Biochemist: The target is a HigA family addiction module antidote protein from Verrucomicrobiae: MNLKTNPAAGLIHDELEARGIAASRAAEGMHIPRSRLSDIFGGRKGVSVDTALRIERYLGISASLLMRLQADFDLSKATREKGAELKRTIKPLTV

The starting antibody Fv is: VH: QVQLQESGPGLVAPSQSLSITCTVSGFSLTGSAVNWVRQPPGKGLEWLGMIIANDKTYYNSALKSRLSISKDNSKSQVFLKMNSLHTDDTARYYCARRKYTFLRYWGQGTTLTVSS VL: DIVLTQSPASLSASVGETVTITCRASGNIDLNLAWYQQKQGKSPQLLVYYVSFLEDGVPSRFSGSGSGTQYSLKINSLQPEDFGSYYCQHAYKTPYTFGGGTKLEIK

The two are predicted to dock like this:
Amino acid sequence: MNLKTNPAAGLIHDELEARGIAASRAAEGMHIPRSRLSDIFGGRKGVSVDTALRIERYLGISASLLMRLQADFDLSKATREKGAELKRTIKPLTV
Amino acid sequence: QVQLQESGPGLVAPSQSLSITCTVSGFSLTGSAVNWVRQPPGKGLEWLGMIIANDKTYYNSALKSRLSISKDNSKSQVFLKMNSLHTDDTARYYCARRKYTFLRYWGQGTTLTVSS
Amino acid sequence: DIVLTQSPASLSASVGETVTITCRASGNIDLNLAWYQQKQGKSPQLLVYYVSFLEDGVPSRFSGSGSGTQYSLKINSLQPEDFGSYYCQHAYKTPYTFGGGTKLEIK
């Protein structure tokens, strides 16, 4: 399974767009640097626990939802990047 | 508290145009997106389009040339217009509020019959 | 456009049985999948979002799973109120298409 984009980032972006809220205004309201949102939307950064809590306060999106989506993305990316090496070097127990 | 209610003409002749109104309450159209979905009798759901807070619109690819979605924020109304009606456009038409990506609040729908 | 193919199109089951409905996407949807329940004569209701999250008030006998292009809705220990139609929908990119539906009938 291969996630091409971060679903947590997509959820935040689409919610801001649907509500007509500029990313710069949202960053100001959440008390985070403007570059943090642009980095999240651009795929350069994931959503941290701290950022998820600020988004929950500001937009009402469950931080738990955001963190579970982020974890799914991190696993997909790590499996894609490291999966072959891990399969080669780590053998399943009892086989 | 969040409510959506569709109203339309009920019966329309082929080749004419449809106009359905979605009246909303419990939320503001200046900060929300509304979707349109239809369901032909005995068949499945078909997504028609969406209008977001800043009036940007998105449409079903196959129907785009015949569809127009607009709104009046001050009246809390969203409008669906469809031209060049066919009998295949007979369906129940729903409006629904998008919240956190998916359609959480639905109207009860209004039936359109296209018949001569 | 991304096409969602549901199977089966219809299903008969008894109260107390466990059923699974599948939804296959023609392209990547990055977990942007929801399930809706529609009881006869009623509007659809959101049941599951982002594959596996239950909407508030949805009983725990419902569960969603899947990744990539293959997704499933499982209903454990069917109750009389579970009979109706089920639709998957993606919200990855417009158009936000629905699957063709699965009609779940009492046996």

Structural biologist: All structures and changes in binding discussed here are computed predictions, not laboratory measurements.

Biochemist: Numbering each chain sequentially, what does Y to V at light position 50 do?

Structural biologist: That mutant ranks lower than the start, which stays. In CDR-L2, Y50 lies against target L11, L65 and L69, whereas valine reaches only L69. Although contacts also shift elsewhere, valine is probably too short to cover this hydrophobic patch.

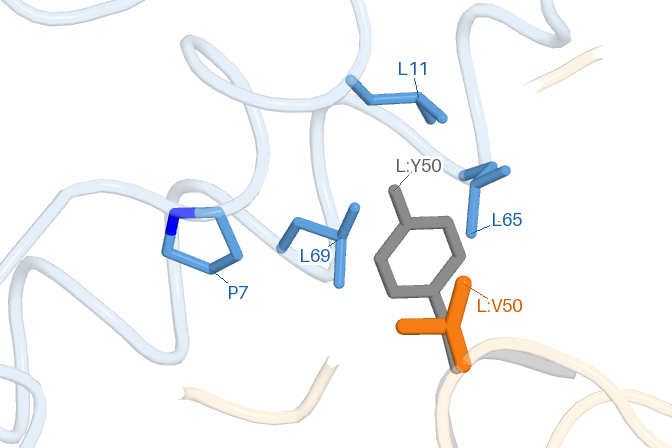
Light Y to V at position 50, with the old side chain gray, the new one orange, and target L11, L65 and L69 blue. The close-ups each come from a single predicted structure, whose polar contacts are dashed; a bond that most other predictions lack is treated as absent in the text.

Biochemist: What about T to R at light position 94?

Structural biologist: It ranks higher and becomes the best design so far. Threonine at this CDR-L3 position has no lasting contact with the target. The longer, positively charged arginine forms a salt bridge with target E17, the likely source of the gain.

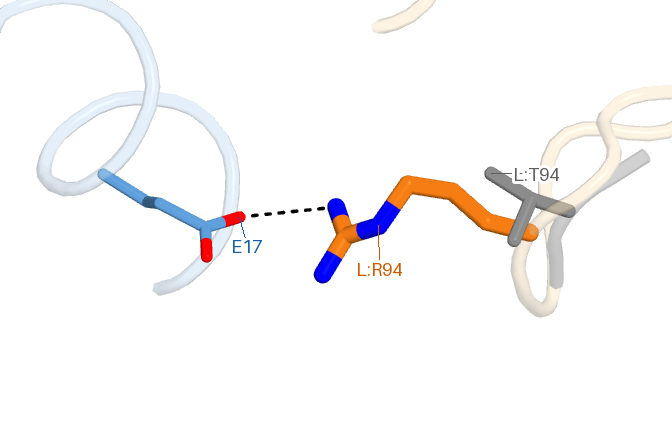
Light T to R at position 94, beside target E17.

Biochemist: And N to L at light position 28?

Structural biologist: The ranking is essentially unchanged, so asparagine stays. It grazes target N2, L3 and K4 from CDR-L1, and leucine only brushes N2. Neither seems to contribute much.

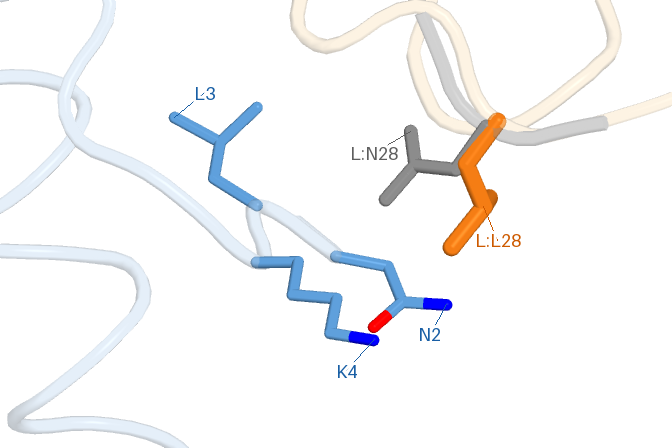
Light N to L at position 28, near target N2, L3 and K4.

Biochemist: How about G to W at heavy position 31 with A to T at heavy position 33?

Structural biologist: Together they rank lower and are dropped. In CDR-H1, W31 leans on target R19, which glycine hardly reaches, but T33 loosens alanine's contact with target A18. A branched, polar residue may fit poorly against that methyl group, though either substitution could be responsible.

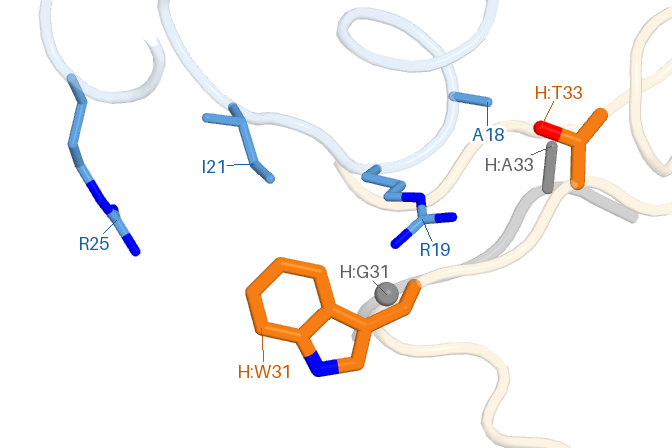
Heavy G to W at position 31 and A to T at position 33, with target A18 and R19.

Biochemist: Suppose we combine S to L at heavy position 32 and Y to R at light position 50?

Structural biologist: This mutant ranks far lower, and neither is kept. Heavy L32 rests on target R19, where serine only skims target A18. Light R50 retains target L69 but loses L11. A charge among leucines is plausibly costly, and the earlier valine also suggests that the ring matters, but the heavy substitution may share the blame.

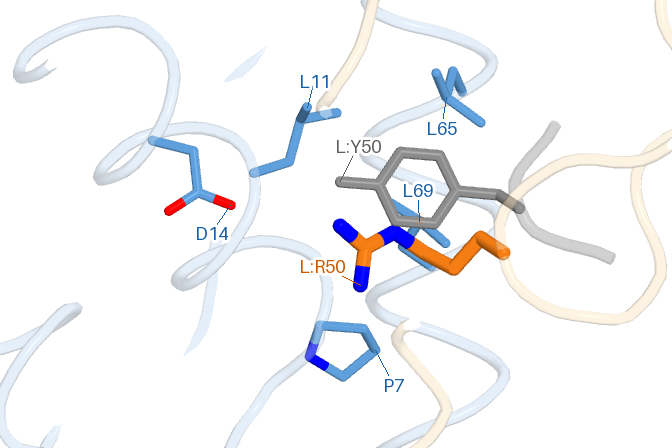
Light Y to R at position 50, with target L11, L65 and L69.

Biochemist: What happens with I to S at heavy position 52?

Structural biologist: It ranks about level, so isoleucine remains. Serine gives up most of this CDR-H2 residue's packing against target E17 and A18. Meanwhile heavy N54 gains a hydrogen bond to the backbone of target G20, which may compensate.

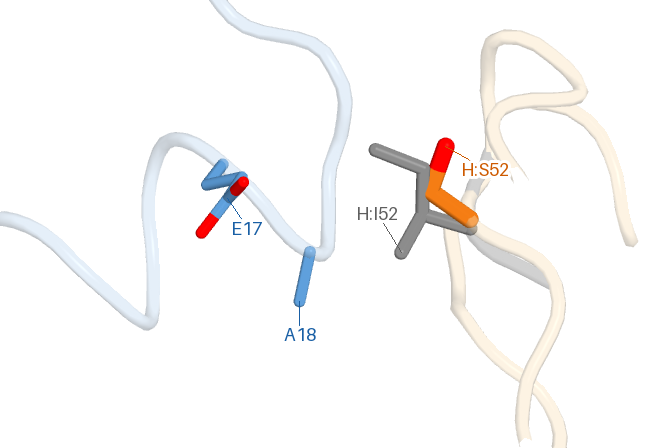
Heavy I to S at position 52, beside target E17 and A18.

Biochemist: And A to F at heavy position 33 with N to W at light position 28?

Structural biologist: The pair ranks lower and is set aside. Heavy F33 meets target A18 as alanine does, and light W28 turns glancing contacts into packing against target N2 and K4. Those contacts don't explain the drop. Both mutants enlarging heavy A33 rank lower, hinting at limited room, but neither isolates it.

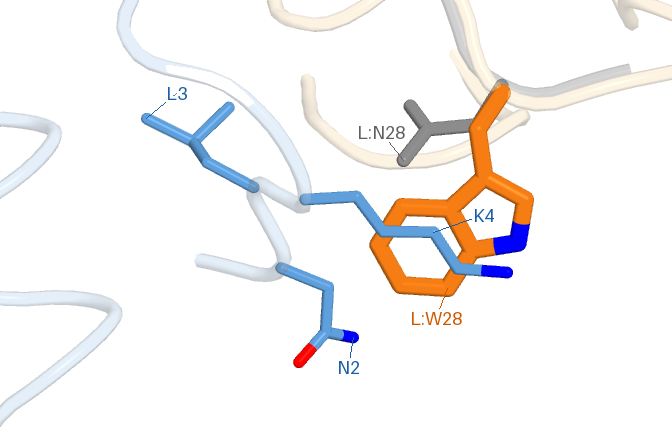
Light N to W at position 28, near target N2, L3 and K4.

Biochemist: What of A to L at heavy position 53 with D to N at light position 30?

Structural biologist: That ranks lower too, so neither carries forward. Heavy A53 shares a backbone hydrogen bond with target A18 and sits against R19. Leucine trades these for contact with target G20, and heavy Y58 loses its bond to target E17. Light N30 preserves aspartate's hydrogen bonds to target K4 and T5, but of its packing against L3, K4 and T5 keeps only L3. Either disturbance could matter.

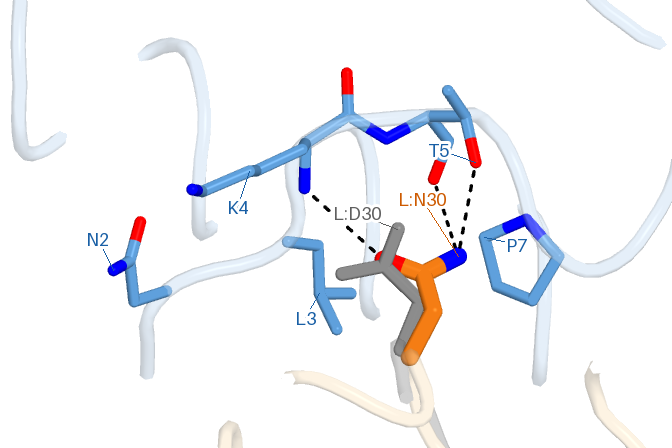
Light D to N at position 30, with target L3, K4 and T5.

Biochemist: What if A to L at heavy position 53 comes with Y to D at light position 49?

Structural biologist: The mutant ranks far lower and is discarded. It cannot be placed reliably on the target, so its contacts are unknown. Before the change, heavy A53 meets target A18 and R19, and light framework Y49 covers target L65. Aspartate would suit that leucine poorly, but its effect isn't isolated.

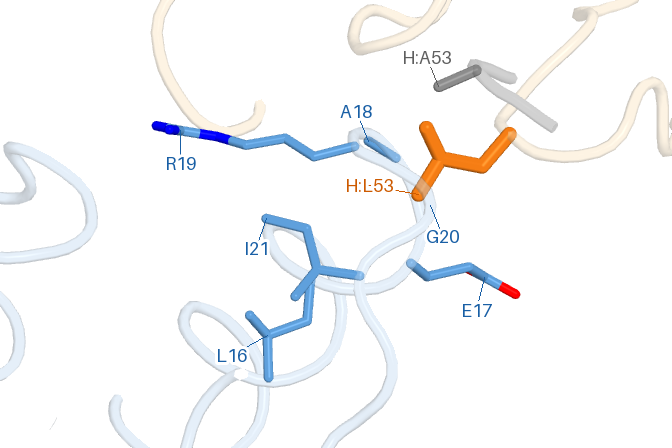
Heavy A to L at position 53, overlaid on the earlier design's pose, with target A18, R19 and G20.

Biochemist: How does Y to E at heavy position 100 fare?

Structural biologist: It ranks higher, joining light R94 in the best design so far. In CDR-H3, tyrosine hydrogen-bonds to the backbone of target G60 and lies against I61. Glutamate instead bonds to the backbone of target S62 and contacts L65, while its own backbone keeps the bond to target E15. Carboxylates are good partners for backbone NH groups, which may explain the gain.

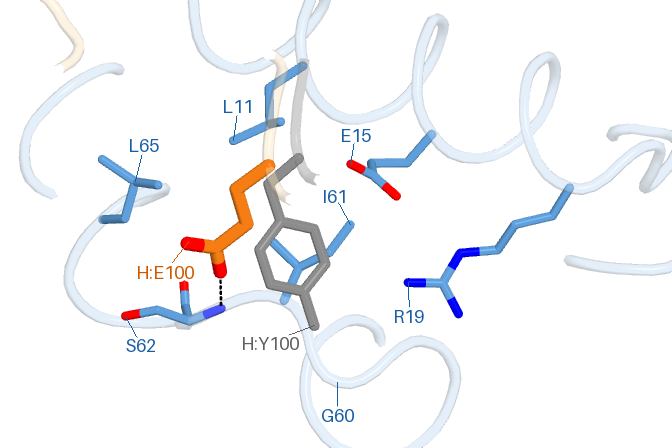
Heavy Y to E at position 100, with target E15, G60, I61, S62 and L65.

Biochemist: And R to D at heavy position 98?

Structural biologist: Aspartate ranks far lower, so arginine stays. No dependable placement emerges for the mutant. Heavy R98 only grazes target D14 and A18 in the best design so far, though it forms a salt bridge with D14 at the start. A negative charge here is probably repelled by target D14 and E15.

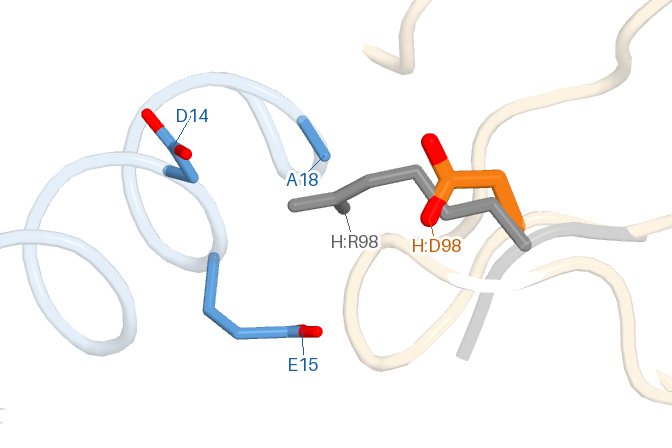
Heavy R to D at position 98, overlaid on the earlier design's pose, with target D14, E15 and A18.

Biochemist: What about I to V at heavy position 52 plus T to L at heavy position 101?

Structural biologist: They rank lower and aren't adopted. Heavy V52 keeps target A18 but loses E17. Heavy T101 skims target L11 and E15, whereas leucine presses against D14, perhaps shielding its charge from water unfavorably. Heavy E100 also loses target L65, so the cause is uncertain.

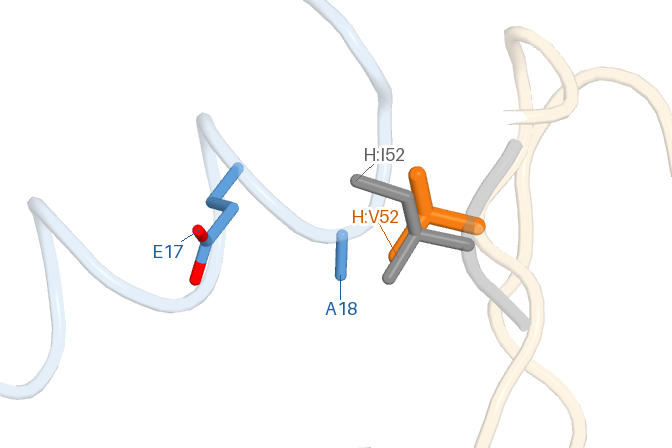
Heavy I to V at position 52, beside target E17 and A18.

Biochemist: And T to P at heavy position 30 with S to R at light position 52?

Structural biologist: This mutant ranks higher, and both substitutions enter the best design so far. Heavy position 30 stays peripheral, brushing target A18 instead of R19. Light R52 forms a salt bridge with target D72, where serine has no stable partner. That bridge may outweigh heavy E100 losing its backbone bond to target E15 and light Y50 losing target L11, although proline could contribute too.

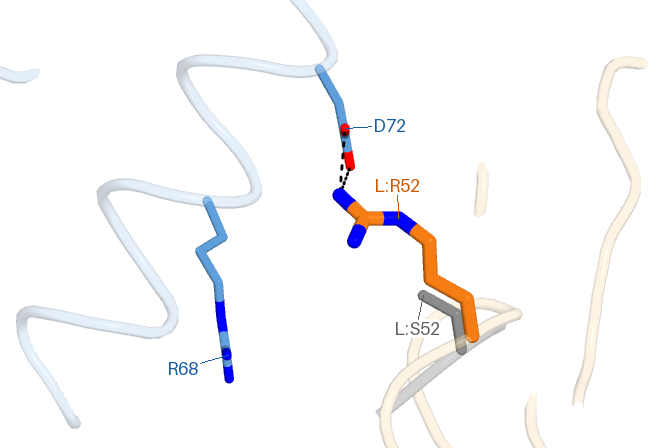
Light S to R at position 52, with target R68 and D72.

Biochemist: What does Y to W at light position 49 do?

Structural biologist: Tryptophan ranks lower, leaving tyrosine in place. Both rings contact target L65, but the larger one seems to disturb its neighbors. Light Y50 loses target L65, heavy E100 loses its bond to target S62, and light R52 ends up near the similarly charged target R68.

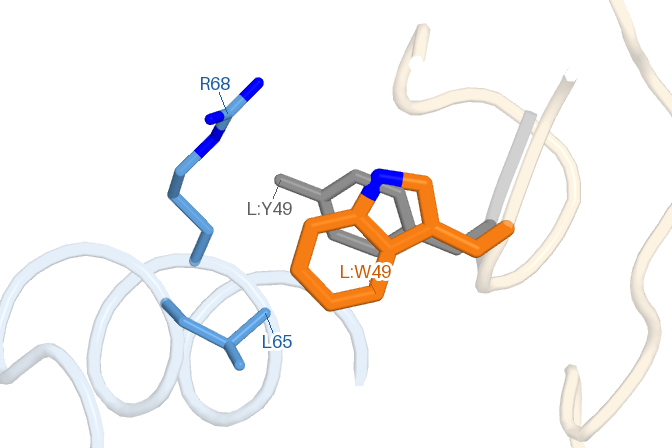
Light Y to W at position 49, beside target L65 and R68.

Biochemist: How about Y to G at heavy position 58?

Structural biologist: The ranking hardly moves, and tyrosine is retained. Glycine removes this CDR-H2 residue's hydrogen bond to target E17, while heavy E100 gains contact with target I61. The bond looks dispensable, perhaps because light R94 also engages E17.

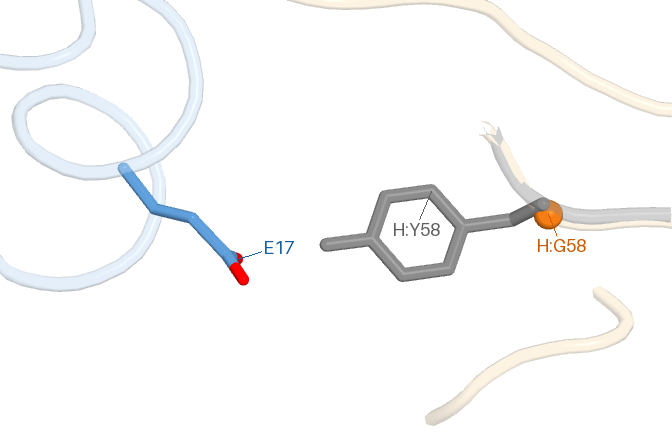
Heavy Y to G at position 58, near target E17.

Biochemist: And G to Q at heavy position 31 with E to W at heavy position 100?

Structural biologist: The combination ranks lower and is dropped. Heavy Q31, like glycine, only skims target A18 and R19. Heavy W100 spreads over target G60, I61 and S62 but lacks glutamate's S62 hydrogen bond and L65 contact, while light Y50 swaps target L65 for L11. Losing that bond is a plausible cost, consistent with glutamate outranking tyrosine, though glutamine's effect isn't separated.

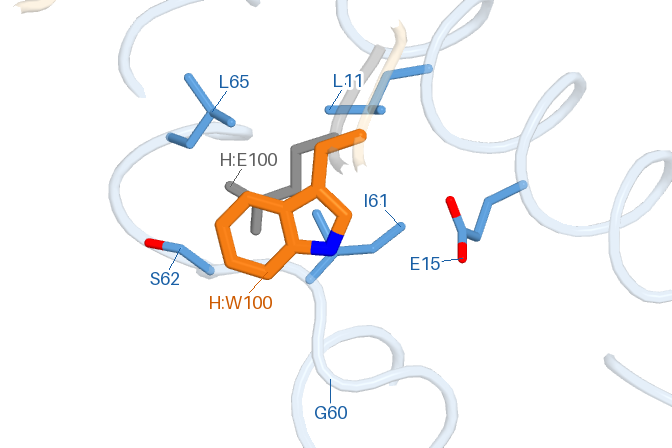
Heavy E to W at position 100, with target G60, I61, S62 and L65.

Biochemist: Which design is best overall?

Structural biologist: It carries T to P at heavy position 30, Y to E at heavy position 100, S to R at light position 52 and T to R at light position 94. It ranks far higher than the start, with a confidently predicted interface. Its sequence is: VH: QVQLQESGPGLVAPSQSLSITCTVSGFSLPGSAVNWVRQPPGKGLEWLGMIIANDKTYYNSALKSRLSISKDNSKSQVFLKMNSLHTDDTARYYCARRKETFLRYWGQGTTLTVSS VL: DIVLTQSPASLSASVGETVTITCRASGNIDLNLAWYQQKQGKSPQLLVYYVRFLEDGVPSRFSGSGSGTQYSLKINSLQPEDFGSYYCQHAYKRPYTFGGGTKLEIK

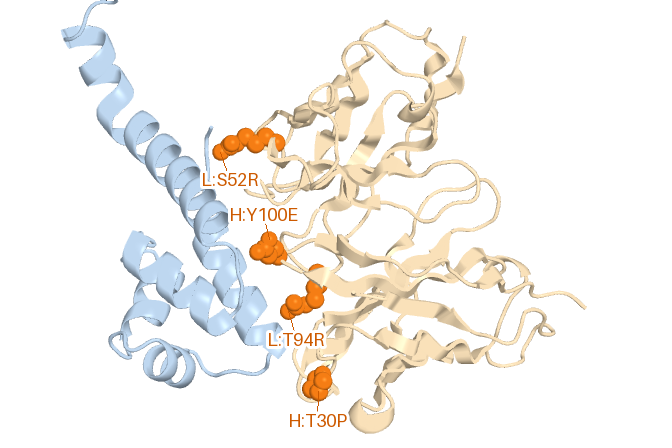
The whole final complex, with the target pale blue, the binder pale orange and side chains that differ from the start as orange spheres.

Biochemist: So what does this target want from a binder?

Structural biologist: The predictions favor arginines facing the acidic residues of its helices: heavy R98 at target D14, light R94 at E17 and probably light R52 at D72. They favor aromatic cover around target L65 and L69 from light Y49, Y50 and F53. Along the target's loops, they favor hydrogen-bonding partners, with heavy E100 at target S62 and light D30 at target K4 and T5. Small residues seem preferable at heavy positions 33 and 53, beside target A18, although that evidence comes from paired substitutions.

They tolerate serine at heavy position 52 and glycine at heavy position 58, so not every modelled contact is essential. They argue against aspartate at heavy position 98, valine at light position 50, tryptophan at light position 49 and, less certainly, charged replacements for either of those light-chain tyrosines.